# A minibinder against a gelsolin-like domain of Schistosoma curassoni

The starting design was a 66-residue minibinder, a long N-terminal loop followed by two helices, that lay across a helix of the gelsolin-like domain-containing protein from Schistosoma curassoni. All structures and outcomes here came from prediction, so they are informed guesses and not measurements.

Target: MFHLSVEESGLQEEAWCSVLNTHCPRLFVWRVEKFKIRPVNENDYGHFFNGDSYIVLNIYSKGRGLGYDVHSWVGSKSTPEEYTTAVYKTVELDAVLDNQAVQHREVEQYESCLFKSYFSCFR

Starting binder: QKYRYSRPRRNRDGDDSDSDSDDDGSRRSNLQAYIDFFKNELRDPEISPEQRRYLIKMLRRLLALL

This is the structural model for those sequences.
Amino acid sequence: MFHLSVEESGLQEEAWCSVLNTHCPRLFVWRVEKFKIRPVNENDYGHFFNGDSYIVLNIYSKGRGLGYDVHSWVGSKSTPEEYTTAVYKTVELDAVLDNQAVQHREVEQYESCLFKSYFSCFR
Amino acid sequence: QKYRYSRPRRNRDGDDSDSDSDDDGSRRSNLQAYIDFFKNELRDPEISPEQRRYLIKMLRRLLALL
């Protein structure tokens, strides 16, 4: 047992605490910085820079419980370092959510309709 | 590139019941693609020692999920 599992590493990630404490529909956005993630200020939601990668979680009402869509978003100038961190963190978040999330990979200029529906306009 | 935030309520009624088994192949296929990507990044001799250590650690965790 020299290494943490994906789930164990997720229990150490402070960003996921807010997710686990949320019991209603909500949208979260994090930006990748080096090997870490940082929450995006809600005033900056909808501002995606092409040099970065992001993680987006949409929590929605699903019957009597909650559903989860987790997206990695990769800017056209994002480095492999940032992209690999974004990918790993989406797997980690799904593990913390007991594998209840649907994982989506979004690429700048080729985003899914679902992803775009979270944001009122693109600039 | 900028996006404005808008949060209409979203519902996924059609995916709620027995869909766990339907996603299993897709989840494993995605996982294998992530593993292959990490292996490829490790072939680059120009990555920093810090990035190399990170990639090795993450790769081992992902492999354990197979």
């Amino acid at each position: 047992m020299f290494h943490l599992s994906v789930e164990e590493s997720g229990l150490q990630e402070e960003a996921w605490c807010s997710v686990l404490n949320t019991h209603c529909p909500r949208l979260f956005v994090w930006r990748v910085e080096k090997f870490k993630i940082r929450p995006v200020n809600e005033n900056d939601y909808g501002h995606f820079f092409n040099g970065d990668s992001y993680i987006v979680l949409n929590i929605y009402s699903k019957g009597r419980g909650l559903g989860y869509d987790v997206h990695s978003w990769v800017g056209s100038k994002s480095t492999p370092e940032e992209y690999t961190t974004a990918v790993y963190k989406t797997v980690e978040l799904d593990a913390v959510l007991d594998n209840q999330a649907v994982q989506h990979r979004e690429v700048e200029q080729y985003e899914s309709c679902l992803f775009k529906s979270y944001f009122s306009c693109f600039r | 590139q900028k996006y404005r935030y808008s949060r209409p309520r979203r519902n996924r009624d059609g995916d709620d019941s027995d869909s766990d088994s339907d996603d299993d192949g897709s989840r494993r296929s995605n996982l294998q693609a992530y593993i292959d990507f990490f292996k490829n990044e490790l072939r680059d001799p120009e990555i920093s020692p810090e990035q190399r250590r990170y990639l090795i650690k993450m790769l081992r965790r992902l492999l354990a999920l197979l």

Binder helix 1 set Tyr34, Phe37 and Phe38 against the target helix, around Tyr83, Thr84, Val87, Tyr88 and Val91. Helix 2 ran from target Phe35 past Tyr88 to Val6. Binder Arg27 formed a salt bridge with target Asp94, and the loop reached target Tyr118 and Ser120. Each candidate carried binder replacements made on the baseline, meaning the best design up to that point.

## The helical face and the N-terminal loop

Candidate 1 combined p.Arg27Lys with p.Met58Tyr and ranked better than the start. In helix 1, Lys27 kept arginine's salt bridge to target Asp94 and its hydrogen bonds to the backbone of Asn99 and Ala101. In helix 2, Tyr58 lay against target Tyr88 as methionine had. An aromatic partner may suit that ring, but the binder also moved and lost some contacts, and neither replacement was tested alone. Both were carried forward.

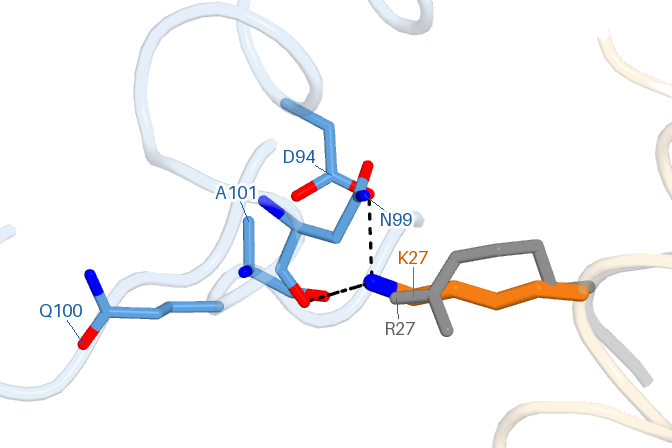
Here p.Arg27Lys is shown by target Asp94, Asn99 and Ala101, with the old side chain gray, the new one orange and the target blue. Each close-up shows one of several predicted models, with close polar atoms joined by dashes; the text counts only contacts that most of the models share.

With p.Arg7Lys and p.Leu65Ala, candidate 2 was expected to be a far weaker binder. Loop position 7 had no consistent partner before or after. At the end of helix 2, Leu65 had rested on target Val6, whereas alanine only grazed Phe2. The binder shifted, and its Arg61 lost a hydrogen bond to target Ser9. Removing leucine's hydrophobic bulk seemed the likelier cause.

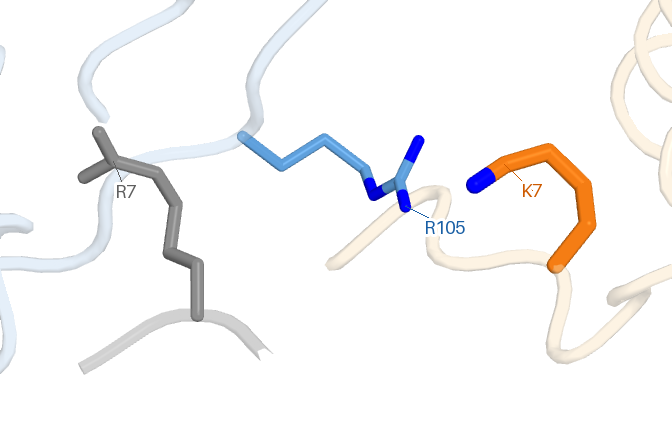
The site of p.Arg7Lys is shown with target Arg105, the old binder superimposed on the new pose.

Candidate 3 introduced p.Tyr5Val, p.Ser6Pro and p.Arg10Asn into the loop, and predicted affinity was higher. None of these positions had a stable contact in the baseline. Now Val5 nestled against target Tyr83, Val87 and Arg105, with a backbone hydrogen bond to Arg105, and Pro6 brushed that arginine. Asn10 met target Val102 and hydrogen-bonded to the Gln103 backbone, while binder Arg7 and Pro8 settled along the same strand. Valine favors extended backbones and proline limits flexibility, which may have helped the loop dock. Credit belonged to the set, which became the baseline.

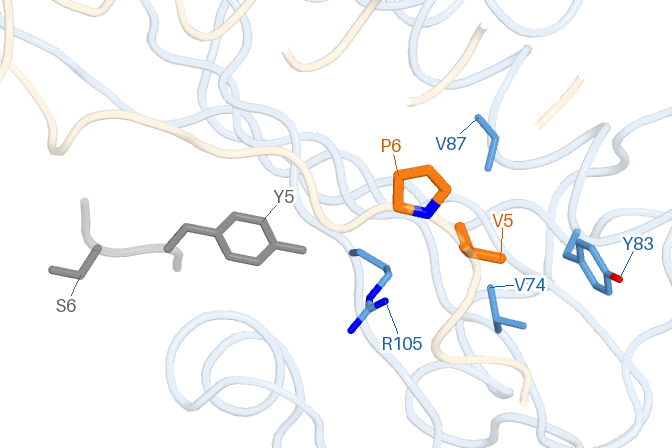
The replacements p.Tyr5Val and p.Ser6Pro appear by target Tyr83, Val87 and Arg105, with the old binder overlaid on the new pose.

Candidate 4, carrying p.Arg7Lys and p.Asp36Ala, ranked about level with the baseline. Lys7 still leaned on target Arg105, without arginine's close approach of like charges. Position 36 in helix 1 had no regular partner in either form. The baseline stood.

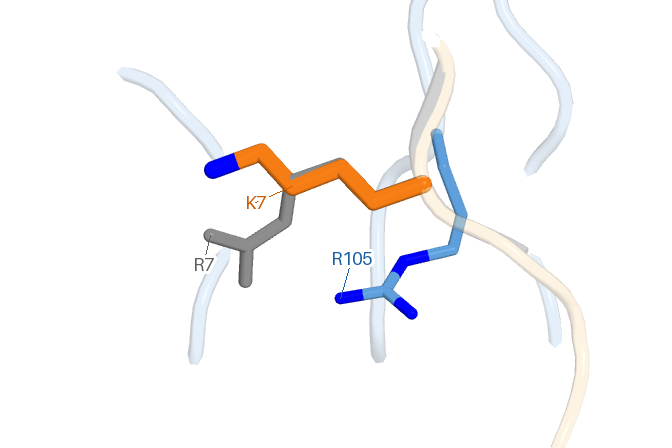
This view shows p.Arg7Lys beside target Arg105.

Candidate 5 paired p.Gln1Leu with p.Gln51Ser and was less likely to bind, by the model. Leu1 found target Val107, where glutamine had been free. In helix 2, Ser51 hydrogen-bonded to target Glu81 but lost glutamine's contact with Phe35. The binder repositioned, and its Val5 lost both target Tyr83 and the backbone bond to Arg105. Those losses plausibly outweighed the new contacts.

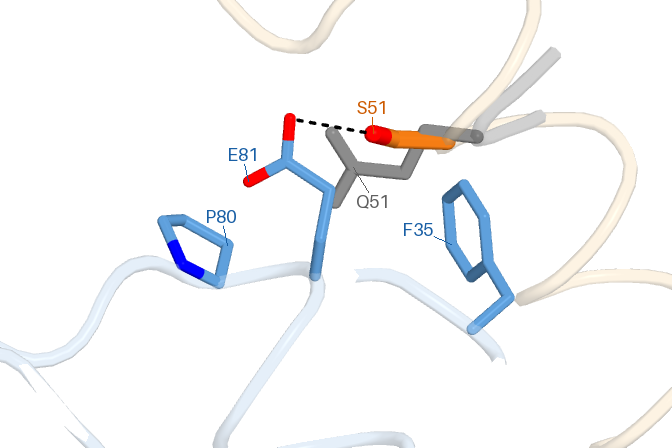
Target Phe35, Pro80 and Glu81 are drawn around p.Gln51Ser.

Candidate 6 tested p.Arg7Lys alone, with essentially no change in predicted affinity. Lysine again rested on target Arg105, and easing the close positive pairing brought no evident benefit, so Arg7 stayed. This pointed further toward position 65 as the trouble in candidate 2, although the loop had sat differently then.

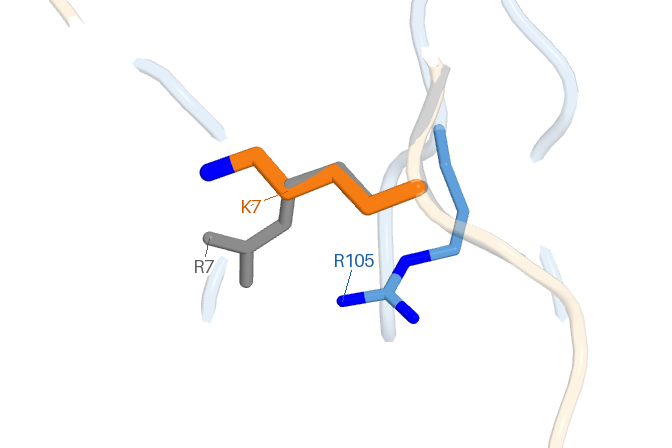
The single replacement p.Arg7Lys is shown next to target Arg105.

## Helix 2 and the edges of the interface

The pair p.Glu50Ala and p.Leu65Ala made candidate 7 rank worse. Ala50, early in helix 2, still touched target Phe35 but could not keep glutamate's salt bridge to Lys34. Ala65 contacted target Phe2 instead of Val6, and the binder's loop lost contacts with target Tyr83 and His104. Either truncation could have contributed.

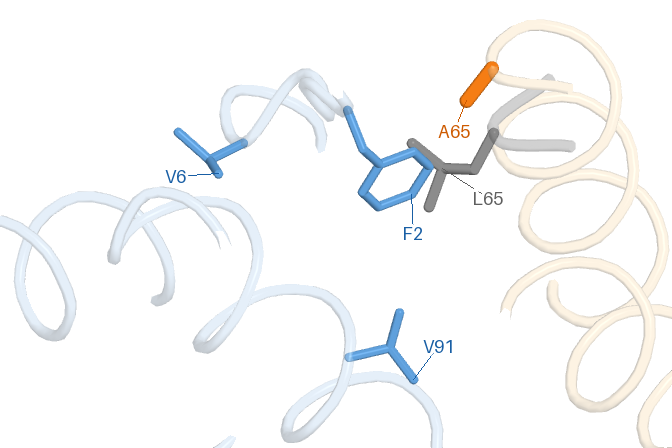
Target Phe2, Val6 and Val91 are shown with p.Leu65Ala.

Candidate 8 carried only p.Leu65Asn and was expected to be a weaker binder. Asparagine also traded target Val6 for Phe2, and the loop again loosened, despite new polar contacts from binder Ser48 and Arg61. A shorter, polar side chain presumably fitted these hydrophobic surroundings less well than leucine.

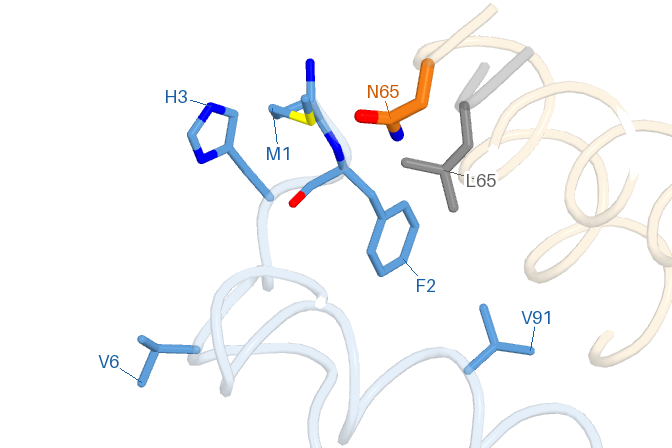
This close-up places p.Leu65Asn among target Met1, Phe2, His3, Val6 and Val91.

For candidate 9, p.Tyr54Gln left the ranking about where it was. Glutamine lay against target Phe35 as tyrosine had, suggesting that this helix 2 position did not need a ring. Binder Gln51 and Tyr58 gained hydrogen bonds while Arg61 lost one. Tyr54 was retained.

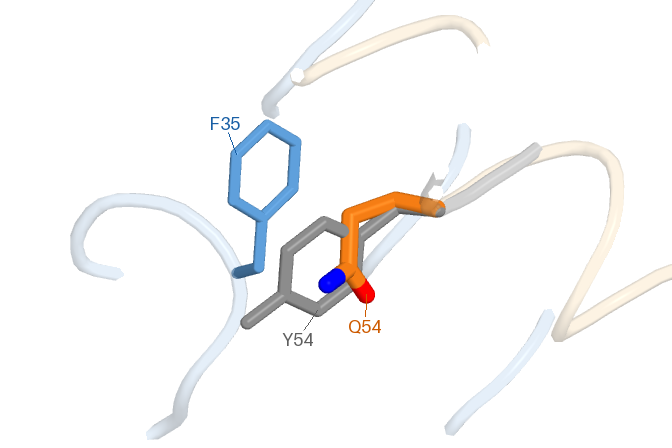
Target Phe35 is drawn beside p.Tyr54Gln.

Candidate 10 brought p.Lys2Val together with p.Leu65Val, and predicted affinity was far lower. Lys2 had lain against target Ser76, while Val2 only skimmed Tyr83. Val65 preserved the contact with target Val6, but binder Val5 and Arg7 lost contacts in the loop. Valine is smaller than leucine and less comfortable in a helix, which may have mattered, though the two replacements were not separated.

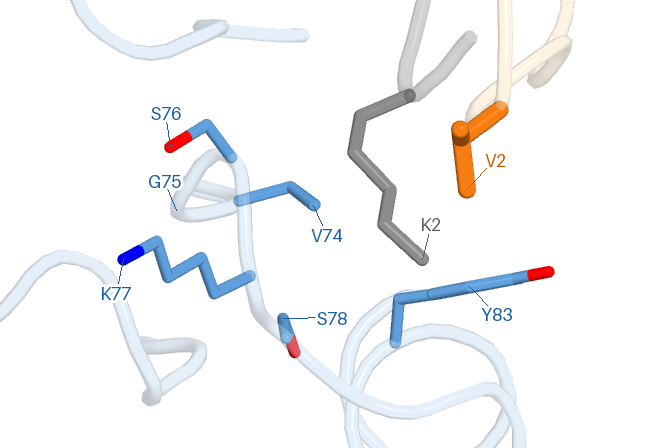
The replacement p.Lys2Val is shown near target Ser76, Ser78 and Tyr83.

With p.Gly14Tyr, candidate 11 was about as likely to bind as the baseline, by the model. The loop glycine had only brushed target Lys62, and tyrosine found no lasting partner. The added ring apparently had nothing to work with and was not kept.

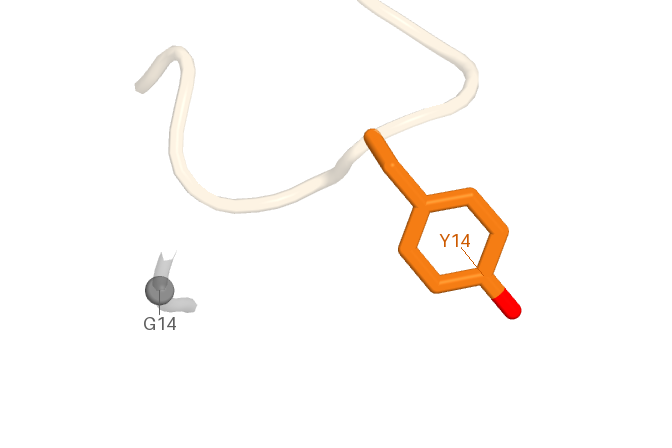
The site of p.Gly14Tyr is shown with the old binder superimposed on the new pose and no target residue near enough to draw.

## Around target Tyr83, Thr84 and Phe35

Candidate 12 combined p.Phe37Gln, p.Tyr58Leu and p.Leu62Ala and ranked far worse. In the baseline, Phe37 covered target Tyr83 and Thr84, Tyr58 met Tyr88, and Leu62 touched Tyr88 and Val91. The variant could not be placed reliably, so its contacts were unknown. Stripping hydrophobic surface from both helices at once probably undermined the central interface.

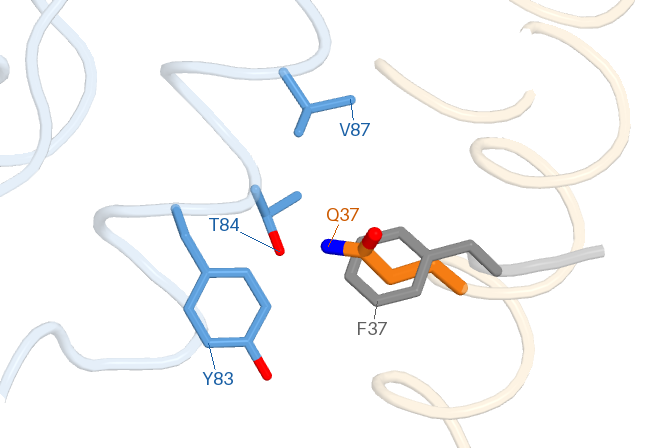
Target Tyr83, Thr84 and Val87 are drawn with p.Phe37Gln.

Candidate 13, with p.Asn10Met, p.Phe37Met and p.Tyr58Ser, had about the same predicted affinity as the baseline. Met37 kept phenylalanine's partners and added target Val87, and even Ser58 still touched target Tyr88. Met10 lost asparagine's hold on target Val102 and Gln103. The binder shifted, its Val5 left target Arg105, and its first residues lay along target Phe48 to Asn50. That alternative docking may have offset the losses. Nothing was carried forward.

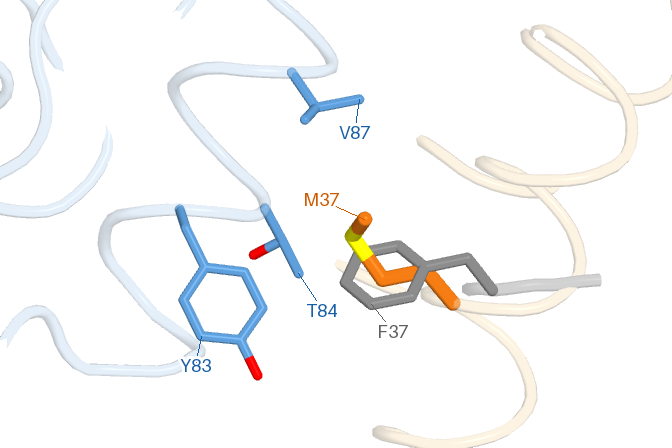
This view shows p.Phe37Met against target Tyr83, Thr84 and Val87.

The single replacement p.Gln51Lys made candidate 14 far less likely to bind, by the model. Lysine touched target Phe35 and Glu81 just as glutamine had, but formed no salt bridge with the glutamate. The binder moved, its Arg61 gained a salt bridge to target Glu92, and its Leu65 left Val6. A charge may be poorly accommodated here, but the contacts did not explain so large a drop.

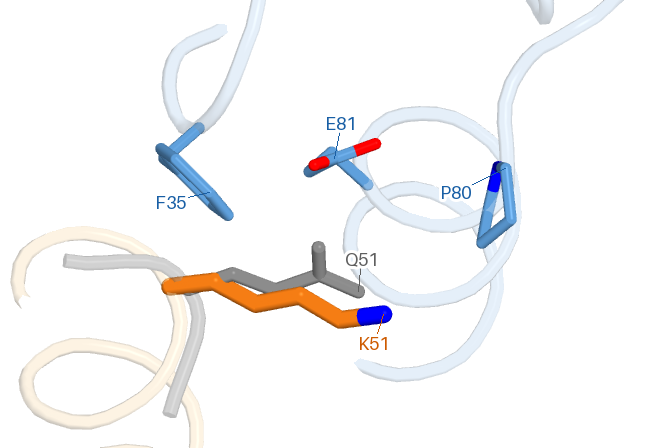
Target Phe35, Pro80 and Glu81 surround p.Gln51Lys.

Candidate 15 made one change in helix 1, p.Glu41Val, and was expected to be a stronger binder. Both side chains rested on target Thr84, but valine could cover its methyl group without bringing a charge into the interface, a plausible reason for the gain. Binder Gln1 also gained contacts with target Val74 and Tyr83, and Lys2 a backbone hydrogen bond to Tyr83. Binder Arg61 lost target Ser9 and Leu65 lost Val6, so neither contact was indispensable. This became the baseline.

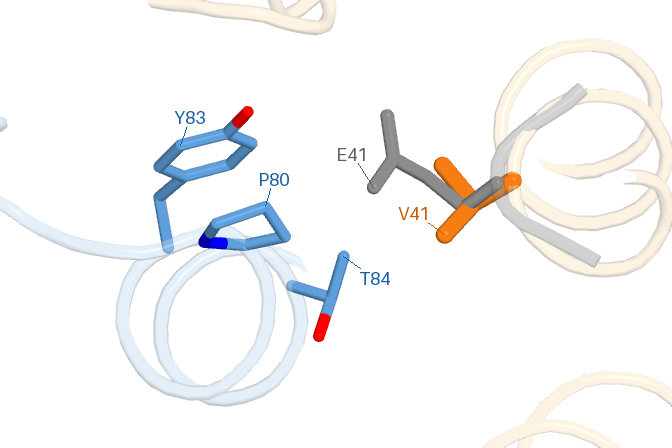
The replacement p.Glu41Val is shown by target Pro80, Tyr83 and Thr84.

Candidate 16 carried p.Gln51Ile and ranked on a par with that baseline. Isoleucine kept the contacts with target Phe35 and Glu81, with only modest reshuffling elsewhere. Alongside the serine and lysine results, this suggested that a medium-sized, uncharged side chain suited the position. Gln51 stayed.

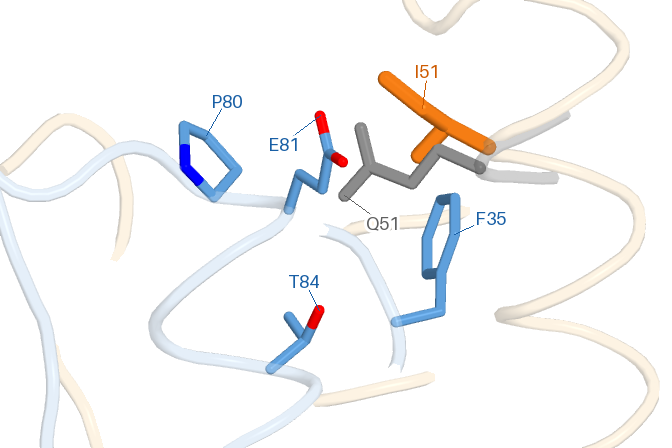
Target Phe35, Glu81 and Thr84 are drawn near p.Gln51Ile.

## The binder's N-terminus and the neighboring target surface

Together, p.Gln1Leu and p.Phe37Trp left candidate 17's predicted affinity much the same. Leu1 still touched target Val74 and Tyr83 but lacked glutamine's hydrogen bond to the Gly75 backbone. Trp37 extended phenylalanine's footprint to target Val87, while binder Tyr34 lost a hydrogen bond to target Gln103. Gains and losses may have cancelled, and the baseline held.

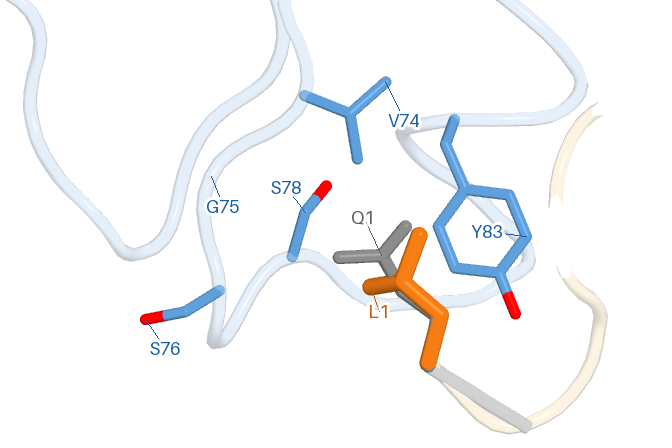
This close-up shows p.Gln1Leu near target Val74, Gly75 and Tyr83.

Candidate 18 introduced p.Pro8Ile, p.Arg12Asp and p.Tyr54Asn and was expected to be a weaker binder. Pro8 had spanned target Gln103, His104 and Arg105, but isoleucine reached only Arg105. Arg12 had hydrogen-bonded to target Tyr60 and formed a salt bridge with Asp69. Aspartate lost both and put a negative charge beside Asp69. Asn54 still touched target Phe35. The charge reversal was a natural suspect, though it was not isolated.

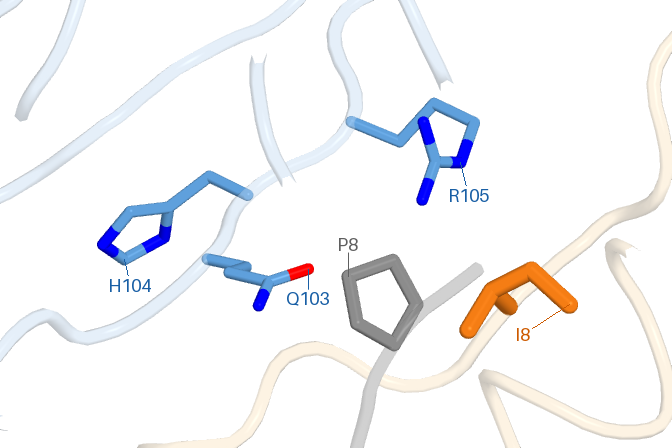
Target Gln103, His104 and Arg105 are shown alongside p.Pro8Ile.

Candidate 19 paired p.Gln1Asn with p.Phe38His and ranked far worse. Gln1 had engaged target Val74, Gly75 and Tyr83, and Phe38 had sat centrally against Thr84, Val87 and Tyr88. The model found no dependable placement for the variant. Since position 1 had accepted leucine, the more polar histidine at the hydrophobic center seemed the likelier cause, but the shorter asparagine could not be excluded.

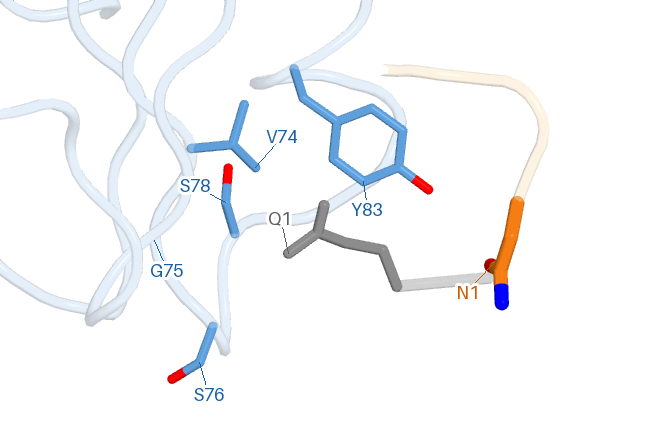
The replacement p.Gln1Asn appears by target Val74, Gly75 and Tyr83, with the variant superimposed on the earlier design's pose.

## The whole interface

The best design was candidate 15, which ranked far better than the start and had a confidently predicted interface. It carried p.Tyr5Val, p.Ser6Pro, p.Arg10Asn, p.Arg27Lys, p.Glu41Val and p.Met58Tyr.

Final binder: QKYRVPRPRNNRDGDDSDSDSDDDGSKRSNLQAYIDFFKNVLRDPEISPEQRRYLIKYLRRLLALL

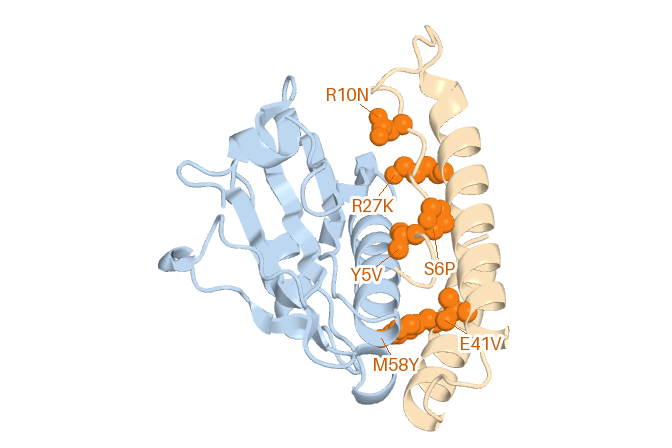
The final complex is shown with the target pale blue, the binder pale orange and side chains that differ from the start as orange spheres.

The predictions favored hydrophobic cover over target Tyr83, Thr84, Val87, Tyr88 and Val91, supplied by binder Tyr34, Phe37, Phe38, Val41, Leu55, Tyr58 and Leu62. Valine in place of glutamate at 41 was the one gain traced to a single replacement. Position 37 accepted methionine or tryptophan in combination with other changes, and 54 and 58 did not strictly need rings. Leucine was preferred at 65, where it finally rested on target Ala95, and glutamine or isoleucine at 51.

They also favored a loop laid along target Val102 to Arg105 through binder Val5, Pro8 and Asn10, with the N-terminus by target Tyr83. Complementary charges lined the rim in the best model, with binder Arg12, Lys27, Glu50 and Arg61 facing target Asp69, Asp94, Lys34 and Glu92, respectively.

The clearest things to avoid, by the model, were lysine at 51 and a shorter or polar residue at 65. On evidence from combined replacements only, the predictions also disfavored an acid at 12, histidine at 38 and thinning the hydrophobic face of both helices at once.